User: The target is the CobQ/CobB/MinD/ParA nucleotide binding domain-containing protein from Thermodesulfobacteriota.

Target sequence: MMISITSGKGGVGKTSLAVNLALALSPEYKVLLVDADLGLANVDIMLSIAPKVTVKHVLLEGRSIREAVVEGGYGFHVLPAASGVVELVQPDSDMKGALELGLNELASSYDLLLFDTGAGISPAVLWFNCLAGYTIVVFTPEPTSITDAYALIKVLYRDYGQKNFLLVANQASQKEGEQYFLHLKKVIDSYLGANPIFLGAIPKDPALAQSIRSQKPLLAYHRETKAAKAILEIAEKIKSFIPVTRKNSLLSNS

Starting binder: SKPPRLFDKVIDLLRAGADPDEPVDPELADFDDLPEFTPEERAEIIRETYREFRAGMADAERRGLSPAGMFDILPNVMDRVVERFRRR

The two are predicted to dock like this:
């Protein structure tokens, strides 16, 4: 299964959520976290890893995509991006084709590929979201974040064929996040027909800001906090969208 | 009843930080929603809707109302502006 995590604007906490969801799901699922902002590495900074082979070497130097996969350090694997590589900010059709083939090859080895995309509506961002069966859209309770989330969903739905949207309200109480979601859903249902699903809200929490500064995932060190509990609840809802990859009927002849 | 393209055009203006007093290019209004109007009239409808939407958002903020209500404000403004042009 491929699930993307995206946002209409930067600074909404998307990468931190992606890392913590990968951690939360890794006990039950074999998870690959893909840093899909190919020219602006984020995941390796968040996890304090220093990869030697990245998607740069795969796309520009012909290295195997399996060589770029590394341990995330918390029970999941990572496909890291390259930092400061201008050619990868807007990959051409040959690079997209090579990456899609490599990602499909990797997909047979994992239960979940989780894409941490760039923010906004650039062609590269939109392309990554179209590889996924579900797109998680992260927003904050601010008018510009919500209008950017609407614009992103509109382009993905109308122009790129994505039908499956899951929404997360970051830096919001559950009540506040639900209010924003219901208003946004009303418009999306009326004008687009996409029928989004609310995954939940993640409250403001000093522990989350500290985890980002320390380069240590919140769920690895502070599971008792309000933000950690909210992320765990979101992860639990995500499980319903991950198909059973094991053939339990064949394995459970007992 | 509200055409999705008028809503979308006003959202695009808000996202771009457009000046509500600047004319809207009729090429941005060359769509088949609101067929009773010319592209020039639809451009004026977009501009007036954007201006009144921003004023409504500013009023909601001064009253301490949640910004979540912006998605109720815009359709109401759209209705009001379109009806005003229909009566001309």
């Amino acid at each position: 299964m491929m699930i993307s995590i995206t946002s209409g604007k930067g600074g909404v906490g998307k990468t931190s959520l992606a890392v913590n969801l990968a951690l939360a799901l890794s006990p039950e699922y074999k998870v690959l976290l893909v840093d899909a902002d190919l020219g602006l590495a984020n995941v390796d900074i968040m996890l304090s890893i220093a990869p030697k082979v990245t998607v740069k070497h795969v796309l520009l130097e012909g290295r195997s995509i399996r060589e770029a996969v590394v341990e995330g350090g918390y029970g999941f694997h990572v496909l890291p991006a390259a930092s400061g590589v201008v050619e990868l900010v807007q990959p051409d059709s040959d690079m997209k084709g090579a990456l899609e083939l490599g990602l499909n090859e990797l997909a047979s080895s994992y239960d979940l590929l989780l894409f941490d995309t760039g923010a906004g509506i650039s062609p590269a961002v939109l392309w990554f979201n179209c590889l996924a069966g579900y797109t998680i859209v992260v927003f904050t309770p601010e008018p510009t974040s919500i209008t950017d989330a609407y614009a992103l969903i509109k382009v993905l739905y109308r122009d790129y064929g994505q039908k499956n949207f899951l929404l997360v309200a970051n830096q919001a109480s559950q009540k506040e996040g639900e209010q924003y979601f219901l208003h946004l859903k009303k418009v999306i249902d009326s004008y687009l027909g996409a029928n989004p699903i609310f995954l939940g809200a993640i409250p403001k929490d000093p522990a989350l800001a500290q985890s980002i500064r320390s380069q240590k995932p919140l769920l690895a060190y502070h599971r008792e906090t309000k933000a950690a509990k909210a992320i765990l609840e979101i992860a639990e809802k995500i499980k319903s969208f991950i198909p059973v990859t094991r053939k339990n009927s064949l394995l459970s002849n007992s | 009843s509200k055409p999705p393209r008028l809503f979308d055009k006003v959202i695009d203006l808000l996202r771009a930080g457009a000046d509500p007093d600047e004319p809207v290019d009729p090429e941005l209004a060359d769509f088949d929603d609101l067929p009773e109007f010319t592209p020039e009239e639809r451009a004026e409808i977009i501009r007036e809707t954007y201006r009144e939407f921003r004023a409504g958002m500013a009023d909601a903020e001064r009253r301490g109302l949640s910004p979540a209500g912006m998605f109720d404000i815009l359709p109401n403004v759209m209705d009001r502006v379109v009806e005003r042009f229909r009566r001309r």

Advisor: All structures and outcomes here are computed predictions, untested by experiment.

User: What does p.Asp8Trp do to the binder? In helix 1, Asp8 hydrogen-bonds to target Tyr150, contacts Lys154 and forms a salt bridge with Arg158.

Advisor: Predicted affinity decreases sharply, and no reliable binding pose emerges. Bulky, neutral tryptophan probably suits this positively charged patch poorly.

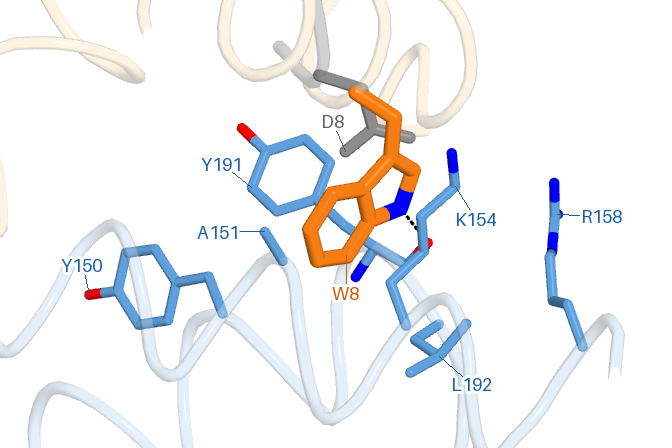
p.Asp8Trp near target Tyr150, Lys154 and Arg158, with the old side chain gray, the new orange and target residues blue. These views use one predicted model apiece and draw its polar contacts as dashes; the text follows the consensus of the predictions, so the two can differ.

User: What about p.Asp8Thr/p.Met78Ile? Besides Asp8, this changes Met78 in helix 3, which grazes target Tyr191.

Advisor: This variant is far inferior by the score and cannot be placed reliably. Losing the negative charge is again a plausible cause, though Ile78 may contribute.

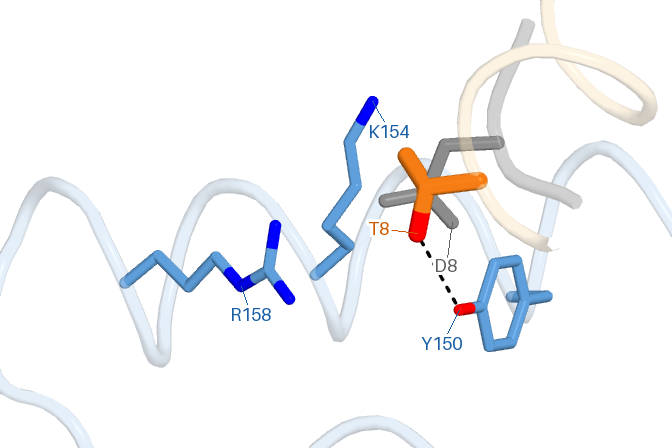
p.Asp8Thr near target Tyr150, Lys154 and Arg158.

User: And p.Gly69His/p.Phe71Ala? Loop residue Gly69 brushes target His183, while Phe71 in helix 3 rests against Ile146, His183, Leu184 and Val187.

Advisor: The pair is predicted to weaken binding greatly, leaving the pose uncertain. Alanine presumably leaves a largely hydrophobic pocket unfilled, but the two effects cannot be separated.

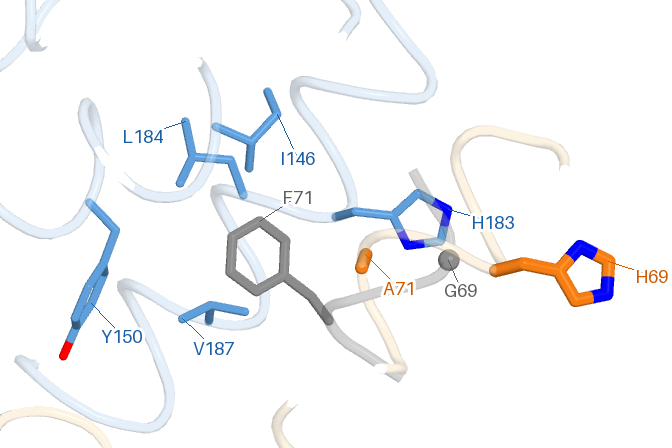
p.Gly69His/p.Phe71Ala near target Ile146, His183, Leu184 and Val187.

User: How does p.Leu14Tyr/p.Ala60Met/p.Met70Ile fare? Leu14 in helix 1 skims target Thr147, Ala60 in helix 2 has no stable target contact, and Met70 in helix 3 meets Pro143 and Thr147.

Advisor: Predicted affinity is essentially unchanged, so the parent, the best design so far, stays. Tyr14 settles against target Thr147, Ile70 keeps only Pro143, and Met60 stays clear. Binder Met57 also reaches Pro143. Gains and losses may cancel.

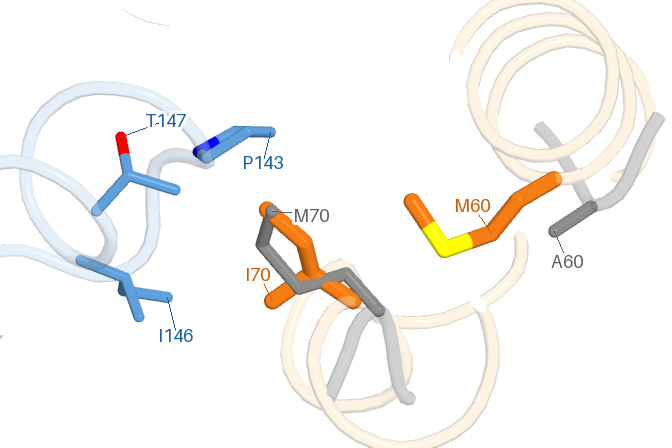
p.Ala60Met/p.Met70Ile, with target Pro143, Ile146 and Thr147.

User: What if p.Phe71Tyr adds a hydroxyl to the ring beside target Ile146, Leu184 and Val187?

Advisor: Predicted affinity decreases steeply, with no dependable pose. The pocket probably lacks either room or a polar partner for the hydroxyl.

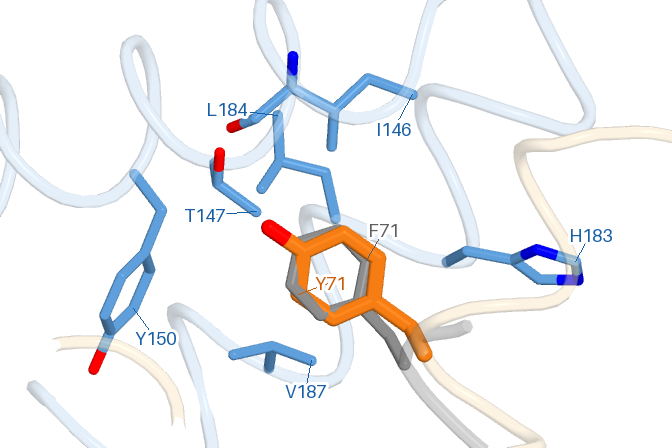
p.Phe71Tyr near target Ile146, Leu184 and Val187.

User: What about p.Leu14Glu/p.Glu61Ala/p.Pro67Asn? Leu14 grazes target Thr147, Glu61 in helix 2 lacks a lasting contact, and loop residue Pro67 lies against Pro143 and Tyr180.

Advisor: It is inferior by the score, and its placement is uncertain. Polar side chains at 14 and 67 may suit these mostly nonpolar contacts poorly, though no replacement is isolated.

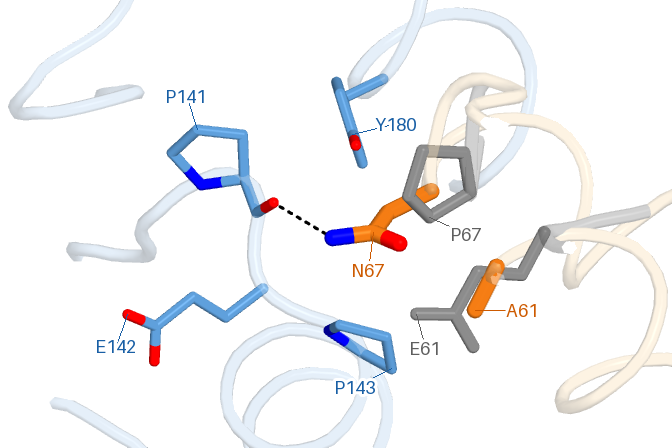
p.Glu61Ala/p.Pro67Asn, with target Pro143 and Tyr180.

User: And p.Leu14Tyr/p.Ala60Met/p.Pro67Tyr? The first two return, now with a tyrosine where proline meets target Pro143 and Tyr180.

Advisor: Predicted affinity increases greatly, and this becomes the parent. Tyr14 touches target Pro143 and Thr147, while Met60 remains uninvolved. Tyr67 keeps proline's contacts and adds a backbone hydrogen bond to target Tyr180. Binder Ser66 also hydrogen-bonds to Tyr180, Met57 reaches Pro143, and Met70 trades Thr147 for Ile146.

Aromatic rings enclosing target Pro143 probably help. The earlier neutral result points toward Tyr67, but that variant also carried Ile70, so the credit stays shared.

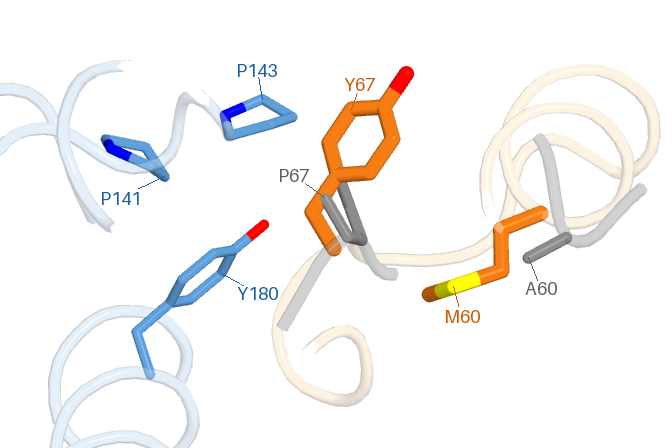
p.Ala60Met/p.Pro67Tyr, with target Pro141, Pro143 and Tyr180.

User: What does p.Arg15Phe/p.Phe71Ala do? Arg15 in helix 1 contacts target Thr147 and Ala151 and pairs with Asp148. Phe71 now touches Ile146, Thr147, Tyr150, Leu184 and Val187.

Advisor: The variant is far inferior by the score and has no trustworthy pose. It removes both a charge partner and a hydrophobic anchor, and either loss could be responsible.

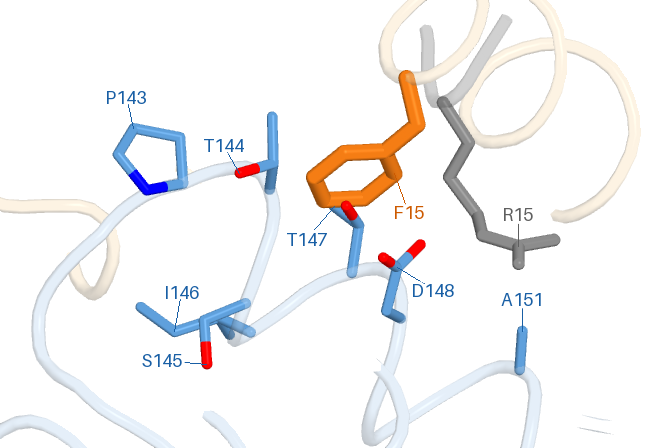
p.Arg15Phe, overlaid on the parent's pose, near target Thr147, Asp148 and Ala151.

User: How about p.Phe7Leu? Phe7 in helix 1 sits against target Tyr150, Val187 and Tyr191.

Advisor: It is predicted to weaken binding. Leucine keeps all three partners, and binder Lys2 and Pro4 gain Tyr191 while Ile11 gains Tyr150. However, binder Asp8 loses the parent's salt bridge to Lys154. A flat ring probably fits between the target's tyrosines better.

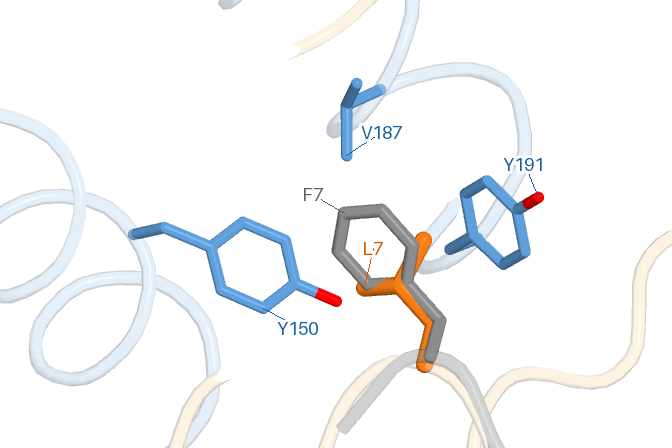
p.Phe7Leu near target Tyr150, Val187 and Tyr191.

User: And p.Pro4Leu/p.Asp72Met? Pro4 in helix 1 brushes target Arg158. Asp72 in helix 3 hydrogen-bonds to His183 and forms a salt bridge with Lys186.

Advisor: There is a large decrease in predicted affinity. Leu4 reaches target Arg158, Tyr191 and Leu192, and binder Lys2 meets Ser190 and Tyr191. Met72 merely leans on His183, to which binder Ala68 loses a backbone hydrogen bond. The lost polar links may outweigh the added packing.

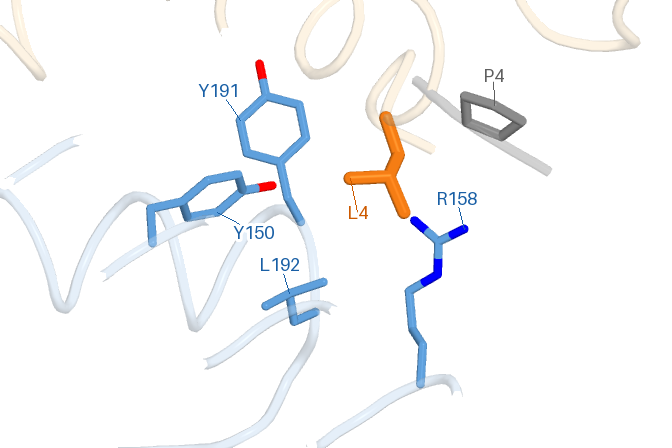
p.Pro4Leu, with the old binder overlaid on the new pose, near target Arg158, Tyr191 and Leu192.

User: What about p.Arg5Leu/p.Phe71Val? Arg5 in helix 1 lies near target Arg158, another positive charge, and Phe71 fills the pocket by Ile146 and Leu184.

Advisor: By the score, it is greatly inferior. Leu5 hardly reaches target Arg158, Val71 touches only His183 and Val187, and binder Asp8 loses its salt bridge to Lys154. Any relief from repulsion seems outweighed by an underfilled pocket.

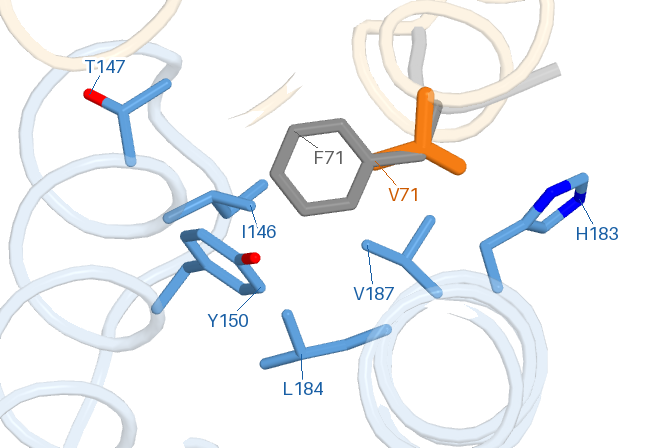
p.Phe71Val near target Ile146, His183, Leu184 and Val187.

User: What does p.Pro75His do? Pro75 in helix 3 makes only glancing contact with target Tyr191.

Advisor: It is predicted to strengthen binding substantially and becomes the parent. His75 rests against target Tyr191 and hydrogen-bonds to it, although binder Ala68 loses Gln179, Phe71 loses Tyr150, and Asp72 loses its hydrogen bond to His183. The new contact may help, as may removing a proline from a helix.

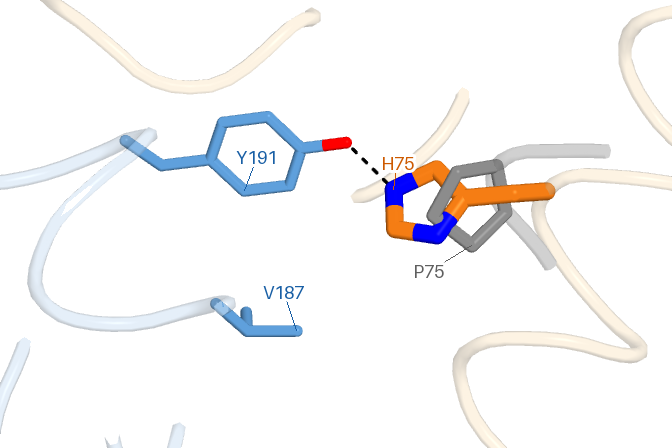
p.Pro75His near target Val187 and Tyr191.

User: And p.Phe7Tyr, at the ring touching target Tyr150, Val187 and Tyr191?

Advisor: Predicted affinity decreases markedly. Tyrosine retains those partners and binder Ala68 regains target Gln179, so the contacts do not explain the drop. Burying a hydroxyl may be costly.

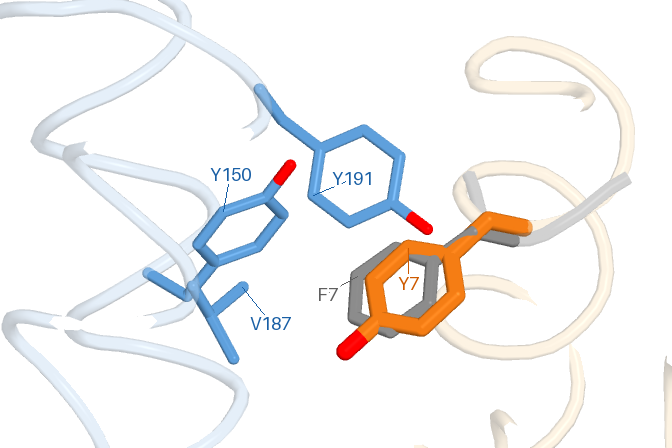
p.Phe7Tyr near target Tyr150, Val187 and Tyr191.

User: How does p.Tyr14Phe/p.Gly56Glu/p.Met70Ala fare? Tyr14 touches target Pro143 and Thr147, Gly56 in helix 2 has no regular partner, and Met70 meets Pro143 and Ile146.

Advisor: Together they are predicted to weaken binding severely. Phe14 shifts to target Thr144, Ala70 only skims Pro143 and Thr147, and Glu56 stays clear. Binder Arg15 leaves Thr147, Asp148 and Ala151 for Ile121, while Asp12 pairs with Lys154 and Phe71 regains Tyr150. Looser packing around Pro143 may let helix 1 slip.

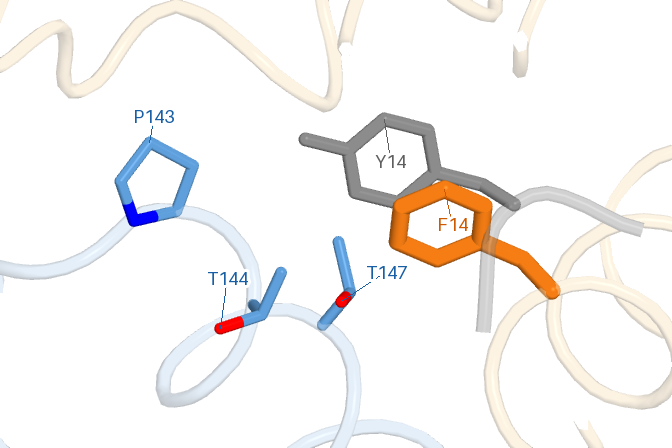
p.Tyr14Phe near target Pro143, Thr144 and Thr147.

User: What about p.Lys2Arg/p.His75Ile? Lys2, in the opening loop, has no persistent contact in this parent, while His75 touches and hydrogen-bonds to target Tyr191.

Advisor: The variant is superior by the score and is carried forward. Arg2 lies against target Tyr191, Ile75 only brushes Val187 and Tyr191, and binder Phe71 recovers Tyr150. Histidine's hydrogen bond thus appears dispensable. Arginine may compensate, or escaping proline may have mattered most.

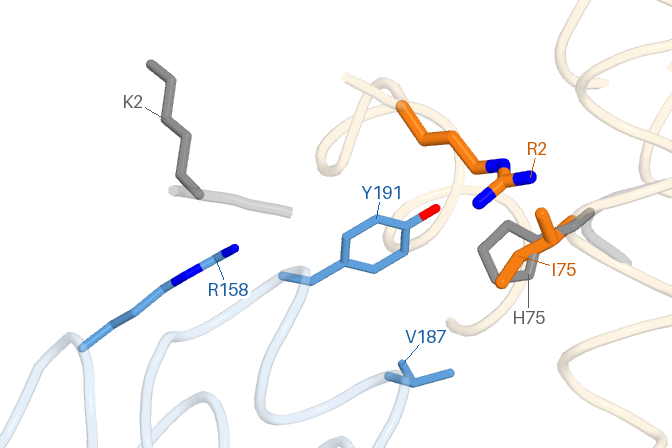
p.Lys2Arg/p.His75Ile, with target Arg158, Val187 and Tyr191.

User: Which design is best overall, and what does this target want?

Advisor: That last variant, p.Lys2Arg/p.Leu14Tyr/p.Ala60Met/p.Pro67Tyr/p.Pro75Ile, is far superior to the start by the score, with a confidently modelled interface.

Final binder: SRPPRLFDKVIDLYRAGADPDEPVDPELADFDDLPEFTPEERAEIIRETYREFRAGMADMERRGLSYAGMFDILINVMDRVVERFRRR

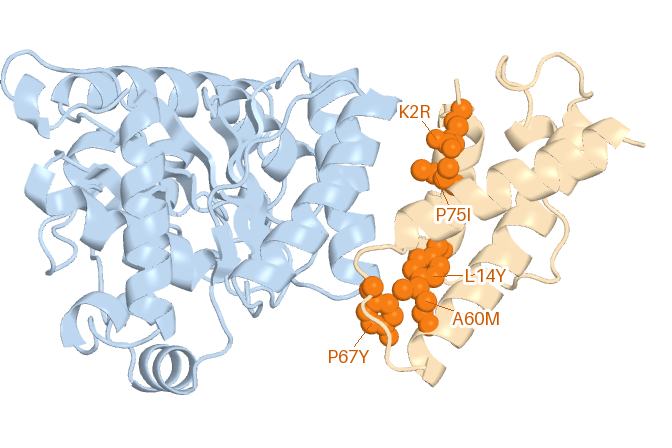
The final complex, with the target pale blue, the binder pale orange and side chains differing from the start as orange spheres.

The predictions favor two phenylalanine anchors: binder Phe7 against target Tyr150, Val187 and Tyr191, and Phe71 against Ile146, Leu184 and Val187. They also favor complementary charges, with binder Asp8 facing Lys154 and Arg158, Arg15 facing Asp148, and Asp72 facing Lys186, although the last two were changed only in combinations.

Around target Pro143 and Tyr180, the favored arrangement is binder Tyr14 and Tyr67, supported by Met57 and Met70. Near target Tyr191, it is histidine at binder position 75, or better still isoleucine there together with Arg2.

The predictions argue against shrinking either anchor, adding a hydroxyl to either ring, or trading salt bridges for hydrophobic bulk.